Design review of a helical minibinder against GrpE

The binder covered a largely hydrophobic helical surface, edged with polar and charged side chains, on the protein GrpE from Tissierellia. Every structure and every effect on binding described here was computed rather than measured.

Target sequence: MVDEDKTINNEDQKTDGDNVISDNEQKNEDDAKEVDDINHTKKLLAEKEEVIEDLNNKIARLQADFLNYKKRSEKEKEESVNFGIQAVITDLLPIIDNFERALEAASNKEDSFYKGVDMIKDQLYSLLEKYNIKEIKALGEKFDPNIHHAISTVDTQEEAGTVVEVYQKGYLMEDKVVRPSMVIVSK

Starting binder sequence: PFHPLKPSLKELWDSIQYNIKKLLASANEEDRKVLEKLYEQLKKAYDKVMEELDKEEEEEEEEEEEE

The two are predicted to dock like this:
């Protein structure tokens, strides 16, 4: 406030009635008030700047937390998609098994009908390949209860614990068992 | 939203249906019965999978709206 008013409401200074002296004191008091007002405004500005800095620091922390949450959420979504793919494939595997059984039952595999059925089976296998789903190698391998399921045992010339027949093919998706191989093991 | 597996399954399904129709056009009665049985099993599995994928899309939409 730059407006100087000669009618000052200052009861603490009413002992000074002399305008000449009072004018000099009032000018010095007005200059002191102006300096005090500027200093008060500077103090408030510094306080507001500190609050702004604190808020900016909180925003930066929240932004970092959001990025971390987003990365975790994207990872969890990716894992959920892979689980959904596995569920889909699990439902399709028995159908692939039935196509193979129909082809095995064919008396003439050179028949154009059974060549067409085989082509359709290969189209189903293309879905497996797209999602890195591979057949578990079982025939002639050592029985492994983590990836094989023994449905029976038989006496053979093979070493005990050797898989001698695959009743139903098993599949892996990368390192995860989608379905174990159903096998017959030598005793 | 869109489930990424649906376009791949739809494309595969359309191709399989086309090939099955071609085989049926030239199949004798015995071969037709074999192929029809395989087709019915595959269609049932396809329909079940597509229904499950549709449910997942609906659940994701509901979760986003709740936020």
């Amino acid at each position: 406030m730059v407006d100087e008013d000669k009618t000052i409401n200052n009861e603490d200074q009413k002992t000074d009635g002399d305008n000449v002296i009072s004018d000099n004191e009032q000018k010095n008091e007005d200059d002191a008030k102006e300096v005090d007002d500027i200093n008060h405004t500077k103090k408030l500005l510094a306080e507001k700047e500190e609050v702004i800095e604190d808020l900016n620091n909180k925003i930066a922390r929240l932004q970092a937390d959001f990025l971390n949450y987003k990365k975790r959420s994207e990872k969890e979504k990716e894992e959920s998609v892979n689980f959904g793919i596995q569920a889909v494939i699990t439902d399709l595997l028995p159908i692939i098994d039935n196509f193979e059984r129909a082809l095995e039952a064919a008396s003439n595999k050179e028949d154009s009908f059974y060549k067409g059925v085989d082509m359709i089976k290969d189209q189903l296998y293309s879905l497996l390949e797209k999602y890195n789903i591979k057949e578990i190698k079982a025939l002639g391998e050592k029985f492994d209860p983590n990836i094989h399921h023994a449905i029976s045992t038989v006496d053979t010339q093979e070493e005990a614990g050797t898989v001698v027949e695959v009743y139903q093919k098993g599949y892996l998706m990368e390192d995860k068992v989608v379905r174990p191989s159903m096998v017959i093991v030598s005793k | 939203p869109f489930h990424p597996l649906k376009p791949s399954l739809k494309e595969l399904w359309d191709s399989i249906q086309y090939n099955i129709k071609k085989l049926l056009a030239s199949a004798n009665e015995e071969d037709r019965k074999v192929l029809e049985k395989l087709y019915e099993q595959l269609k049932k599995a396809y329909d079940k999978v597509m229904e499950e994928l549709d449910k997942e899309e609906e659940e994701e939409e509901e979760e986003e709206e709740e936020e």

The binder had two helices and 67 residues. Residues numbered 80 or higher below belong to the target, and all others to the binder. Each trial was made from, and compared with, the best design so far, called the parent.

Trial 1 combined Q41D, V49M and L53I in the second helix. Gln41 had hydrogen-bonded to the target's Asn98, Val49 had rested against Val88, and Leu53 had made no steady contact. The variant was predicted to bind far more strongly and became the parent. Asp41 kept the hydrogen bond, Met49 reached Leu92 as well as Val88, and Ile53 met Val88. Elsewhere, Pro4 gained contact with Ile85 and a backbone hydrogen bond to Tyr131, while Leu9 left Val88. Fuller hydrophobic coverage probably helped, though no single mutation could be credited.

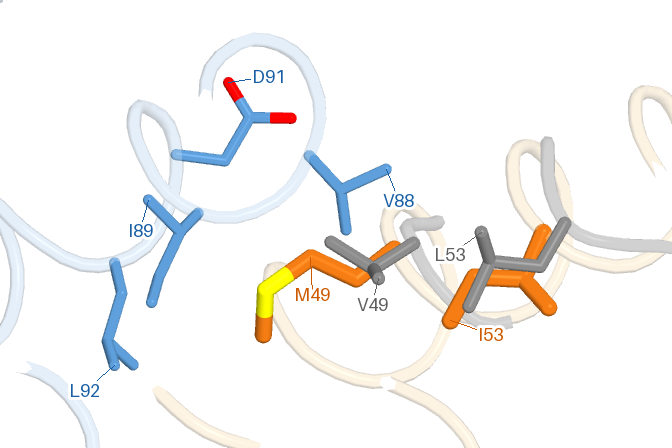
V49M and L53I near target Val88 and Leu92, with old side chains gray, new ones orange and target residues blue. These views use one predicted model apiece and draw its polar contacts as dashes; only those that persist from model to model count as bonds in the text.

Trial 2 made S8V, D31M and L38N. Ser8 had hydrogen-bonded to Lys130 and Tyr131, Asp31 had touched Phe113, and Leu38 had lain against Asn98 and Phe99. The variant was modelled as sharply affinity-lowering, and it could not be placed reliably on the target. Losing the serine hydroxyl or putting a polar amide beside Phe99 may have contributed.

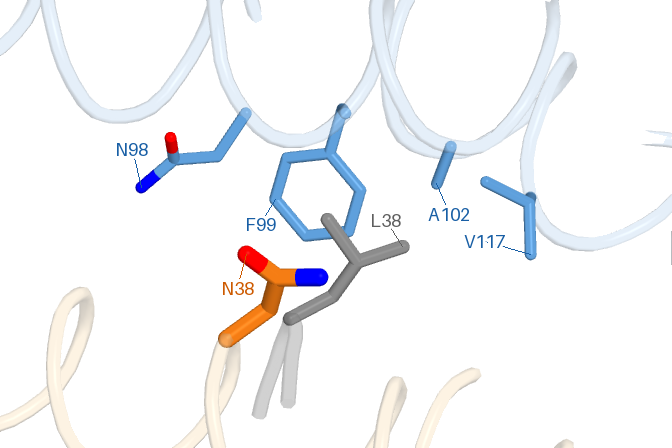
L38N near target Asn98, Phe99, Ala102 and Val117.

Trial 3 tested L5F at the start of the first helix, where Leu5 had nestled among Val88, Leu127 and Tyr131. With L5F in place, the binder was predicted to underperform the parent by a wide margin. No dependable bound structure emerged, but the site may have been too tight for a rigid ring.

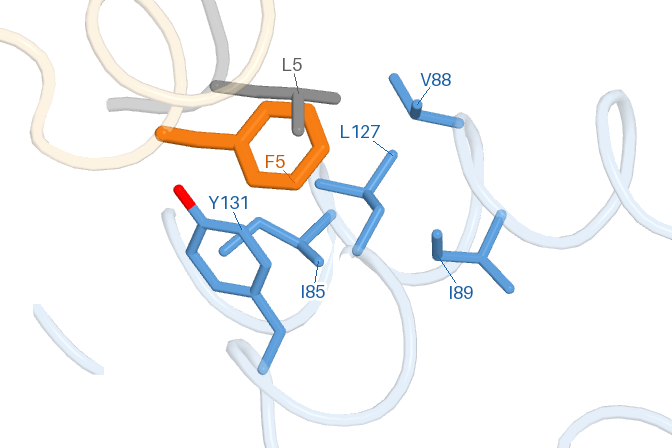
L5F near target Val88, Leu127 and Tyr131.

Trial 4 paired L5Y, at that same site, with K48D, which replaced a lysine salt-bridged to Asp91. The variant was expected to bind far less strongly. Its placement was uncertain, and either the aromatic bulk at position 5 or an acid facing Asp91 could have been responsible.

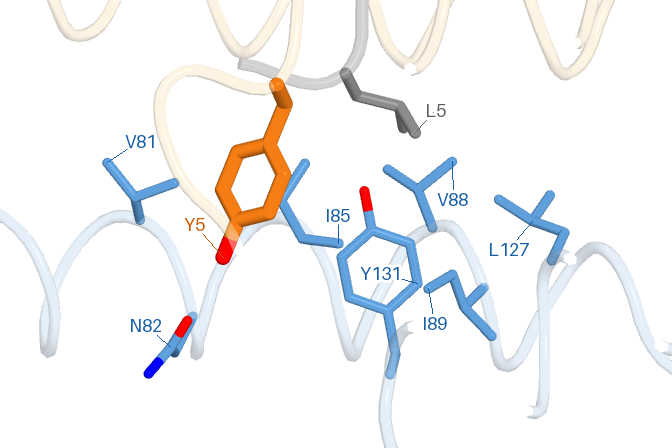
L5Y near target Ile85, Val88, Leu127 and Tyr131.

Trial 5 introduced S8H in the first helix, replacing the serine that hydrogen-bonded to Lys130 and Tyr131. The mutation was computed to enhance affinity and was carried forward. His8 kept the bond to Tyr131 and lay against Lys130. The imidazole probably suited this edge of the site because it could cover more surface while remaining a hydrogen-bond partner.

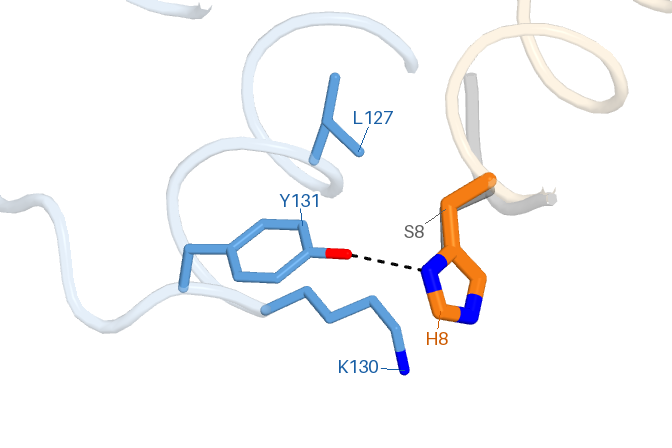
S8H near target Leu127, Lys130 and Tyr131.

Trial 6 combined N19S in the first helix with E52K in the second. Asn19 had touched Met119 and Ile120 and hydrogen-bonded to Gln123, while Glu52 had only grazed Val88. With both in place, the binder outperformed the parent in the prediction and replaced it. Ser19 retained Ile120 and the Gln123 bond. Lys52 lay along Val88, formed a salt bridge with Asp91 and hydrogen-bonded to the backbone of Ala87. Matching the target's negative charge was a plausible explanation, although the two mutations were never separated.

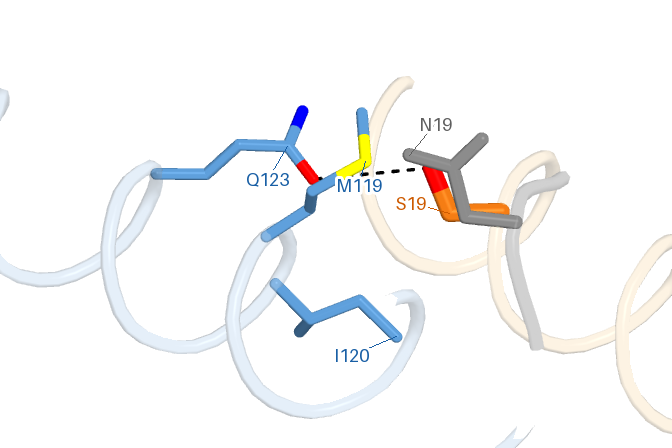
N19S near target Met119, Ile120 and Gln123.

Trial 7 applied L5F to this parent, in which Leu5 touched Val88, Ile89, Leu127 and Tyr131. Predicted binding was far weaker. Phe5 kept those partners and added Ile85, but neighbouring Pro4 lost both Ile85 and its backbone bond to Tyr131. The ring seemed to fit only by displacing the residue beside it.

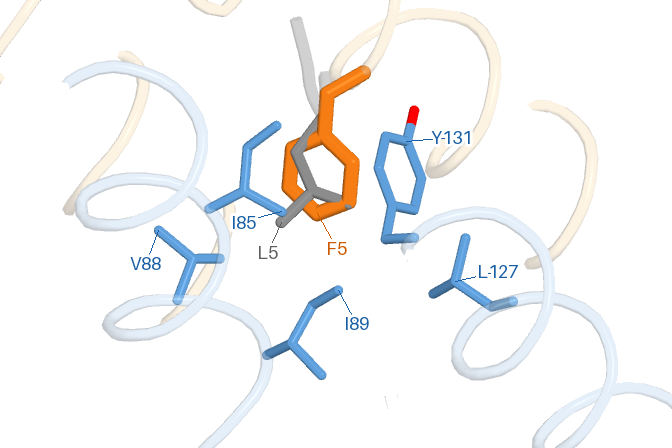
L5F near target Ile85, Val88, Ile89, Leu127 and Tyr131.

Trial 8 made P1M, K6R and L42F. Pro1 and Lys6 had no lasting contact with the target, and Leu42, in the second helix, had rested on Ile95. The variant was modelled as roughly affinity-preserving, so the parent stayed. Met1 and Arg6 remained off the interface, while Phe42 touched Leu92 as well as Ile95. Leu23 lost Val117, which may have offset any gain.

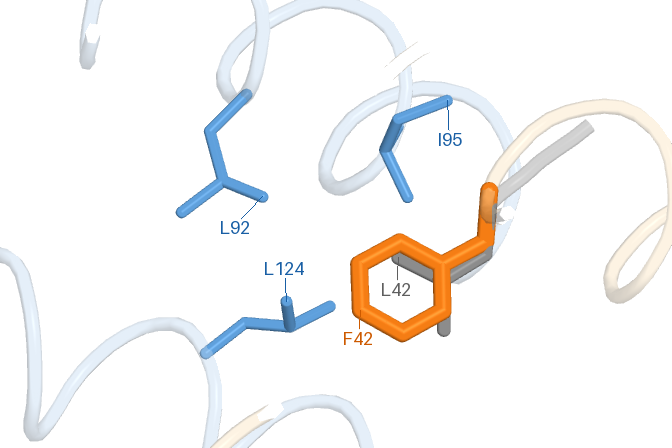
L42F near target Leu92, Ile95 and Leu124.

Trial 9 isolated L42F, again replacing the leucine on Ile95. The binder about matched the parent in the prediction, and the mutation was not kept. Phe42 touched Ile95 and Leu124, and Leu23 again lost Val117. This site apparently had room for a ring but drew no net benefit from it.

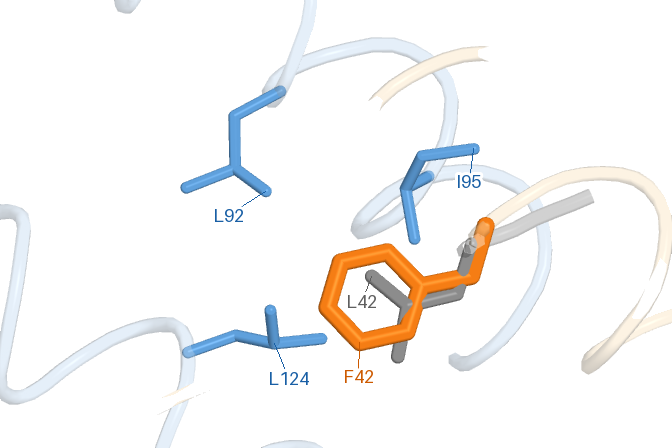
L42F alone, with target Leu92, Ile95 and Leu124.

Trial 10 combined H8Y, I16Y and D31N. His8 had engaged Lys130 and Tyr131, Ile16 had sat among Ile120, Gln123 and Leu124, and Asp31 had touched Phe113 near the like-charged Asp111. The variant was predicted to bind much less strongly. Tyr8 traded both partners for Leu127, and Pro4 lost its bond to Tyr131. Tyr16 added a hydrogen bond to the backbone of Leu124, and Asn31 kept Phe113 without the charge conflict. The disruption around Tyr131 may have outweighed these gains.

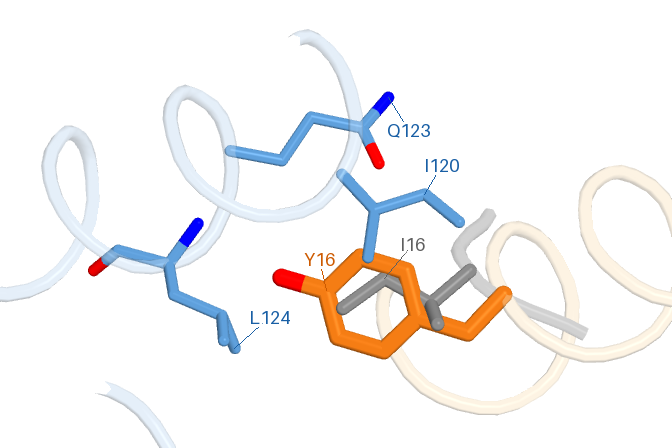
I16Y near target Ile120, Gln123 and Leu124.

Trial 11 placed D31F, K48Y and M49Y in the second helix. Asp31 had touched Phe113, Lys48 had paired with Asp91, and Met49 had spanned Val88, Asp91 and Leu92. The combination was computed to lower affinity greatly. No trustworthy complex was obtained, so crowding by the rings and loss of the salt bridge remained only possible causes.

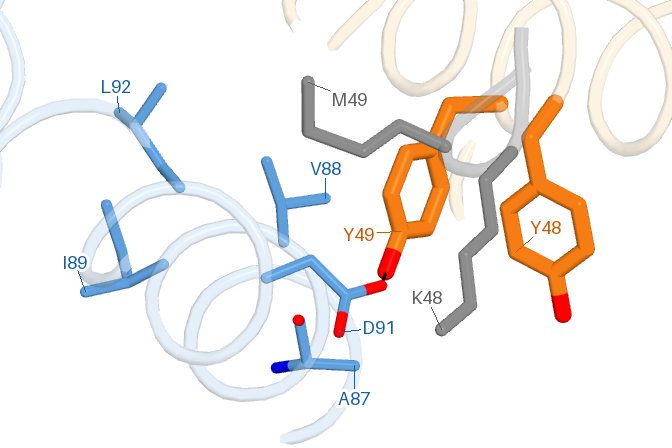
M49Y and K48Y near target Val88, Asp91 and Leu92.

Trial 12 tested S26G at the end of the first helix, where the serine had no steady target contact. With S26G in place, the binder was expected to perform about as well as the parent, which was retained. Gly26 also stayed clear of the target, which probably explained the indifference.

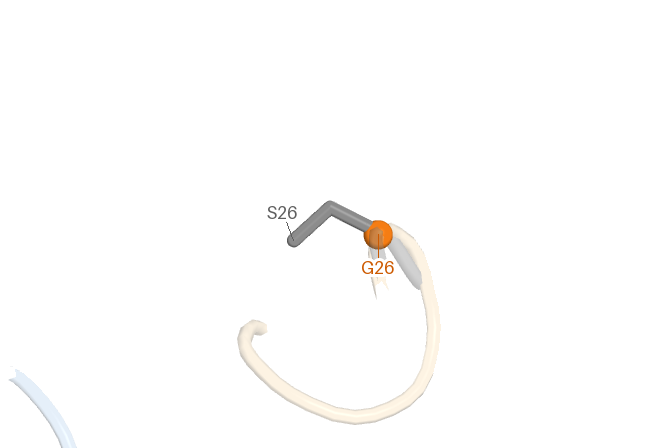
S26G, with no target residue close enough to be drawn.

Trial 13 paired L5F with L23I. Leu5 had occupied its hydrophobic site beside Tyr131, and Leu23 had covered Gly116 and Val117. The variant was predicted to bind far more weakly. Phe5 gained Ile85 but lost Leu127, and Ile23 exchanged Val117 for Phe113. Phe2 moved onto the target, while His3 and Pro4 left Ile85 and the Pro4 bond to Tyr131 broke. Given its behaviour alone, L5F could have accounted for the result.

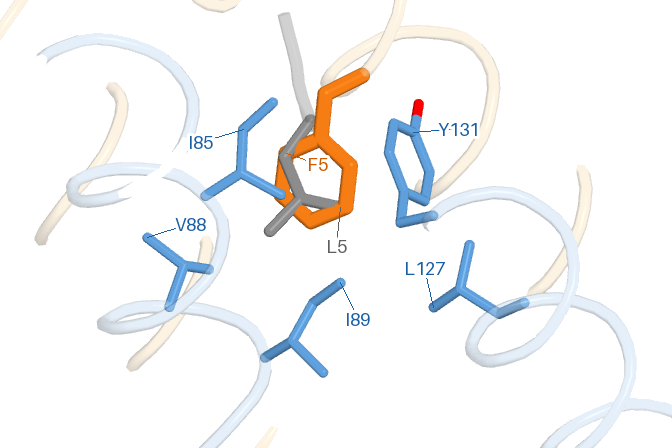
L5F with target Ile85, Val88, Ile89 and Tyr131.

Trial 14 made L9R in the first helix, where Leu9 had only brushed Leu127. The mutation was modelled as strongly affinity-lowering, with no reliable binding arrangement. So light a contact did not explain the loss. Arginine may have brought charge too near the hydrophobic surface or disturbed the binder's own core.

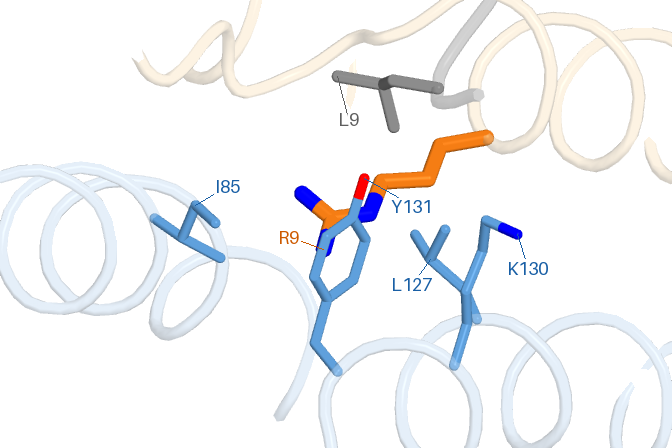
L9R laid onto the parent's pose, near target Ile85, Leu127, Lys130 and Tyr131.

Trial 15 combined L12Y, L42F and E56H. Leu12 had lain against Gln123 and Leu127, Leu42 had touched Ile95, and Glu56 had skimmed Gly84, Ala87 and Val88. The binder fell far short of the parent in the prediction. Tyr12 kept only Leu127, Phe42 added Leu92 and Leu124, and His56 grazed Ser80, while His3 and Pro4 lost their contacts. Since L42F alone had been neutral, suspicion fell on the other two mutations, particularly the bulky tyrosine within the interface.

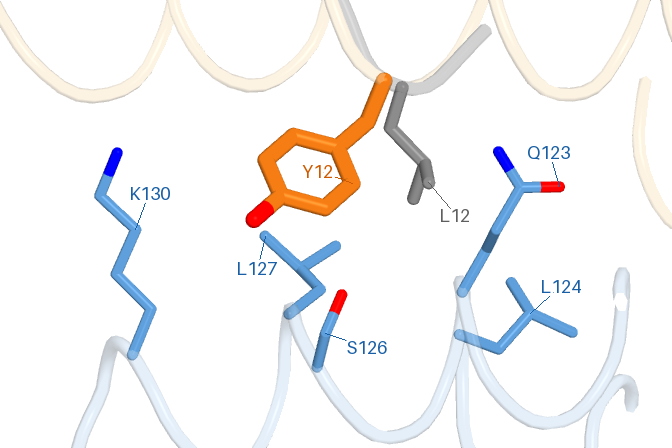
L12Y near target Gln123, Leu124 and Leu127.

Trial 16 made S15Q and A27L. Ser15 had hydrogen-bonded to Gln123, and Ala27, in the loop between the helices, had touched Phe113. The variant was expected to bind less strongly. Gln15 lost the hydrogen bond and scarcely met Gln123, while Leu27 kept Phe113 but Leu35 lost it. Either larger side chain may have spoiled a fit that suited a small one.

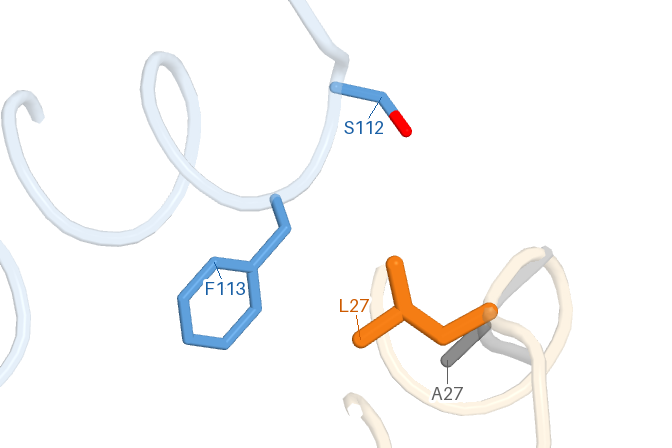
A27L near target Ser112 and Phe113.

Trial 17 tested M49I, replacing the methionine that spanned Val88, Asp91 and Leu92. The mutation was computed to lower affinity greatly. Ile49 no longer reached Leu92, and Lys52 lost Val88 and its bond to Ala87. Valine had also missed Leu92 in the starting design, which suggested that this site needed the reach of a long, unbranched side chain.

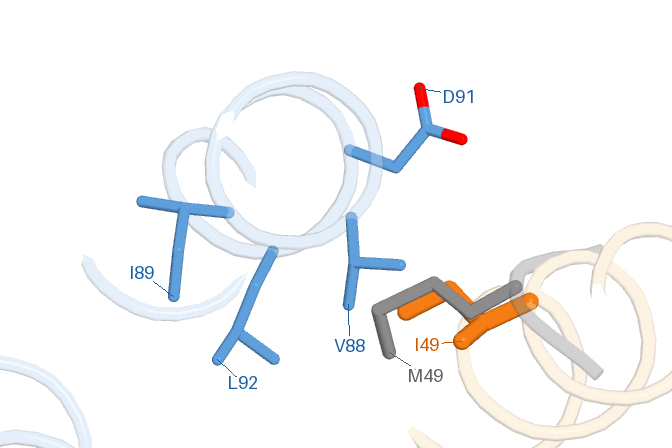
M49I near target Val88, Asp91 and Leu92.

The best design was the one from trial 6, carrying S8H, N19S, Q41D, V49M, E52K and L53I. Its interface was modelled with confidence, and it was predicted to bind far better than the starting design.

Final binder sequence: PFHPLKPHLKELWDSIQYSIKKLLASANEEDRKVLEKLYEDLKKAYDKMMEKIDKEEEEEEEEEEEE

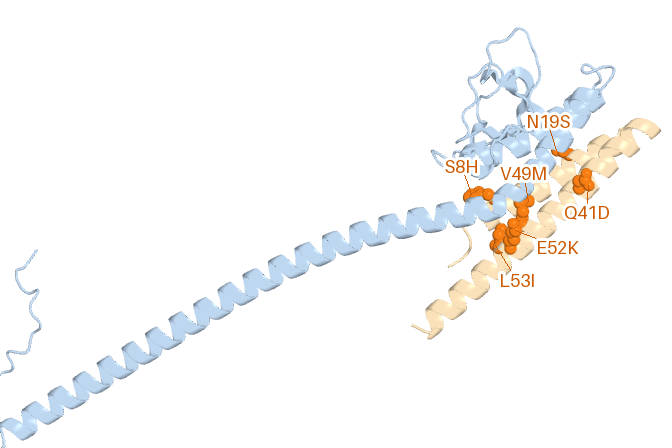
The whole final complex, with the target pale blue, the binder pale orange and the side chains that differ from the start as orange spheres.

The predictions favored a mainly aliphatic binder face with polar partners at its edges. Single mutations gave the clearest support for leucine at position 5 beside Val88 and Tyr131, leucine over arginine at 9, histidine at 8 against Lys130 and Tyr131, and methionine at 49 reaching Leu92. Leu12, Ile16, Leu23, Leu35, Leu38, Leu42 and Ile53 supplied much of the remaining hydrophobic face, and position 42 also accepted phenylalanine. With less certainty, because they changed only in combinations, the predictions favored lysines at 48 and 52 facing Asp91, serines at 15 and 19 bonding to Gln123, and a hydrogen-bond partner for Asn98 at 41. They disfavored an aromatic ring at 5, arginine at 9 and a shorter, branched side chain at 49. Variants that broke the backbone bond between Pro4 and Tyr131 were predicted to be much poorer even when they gained contacts elsewhere.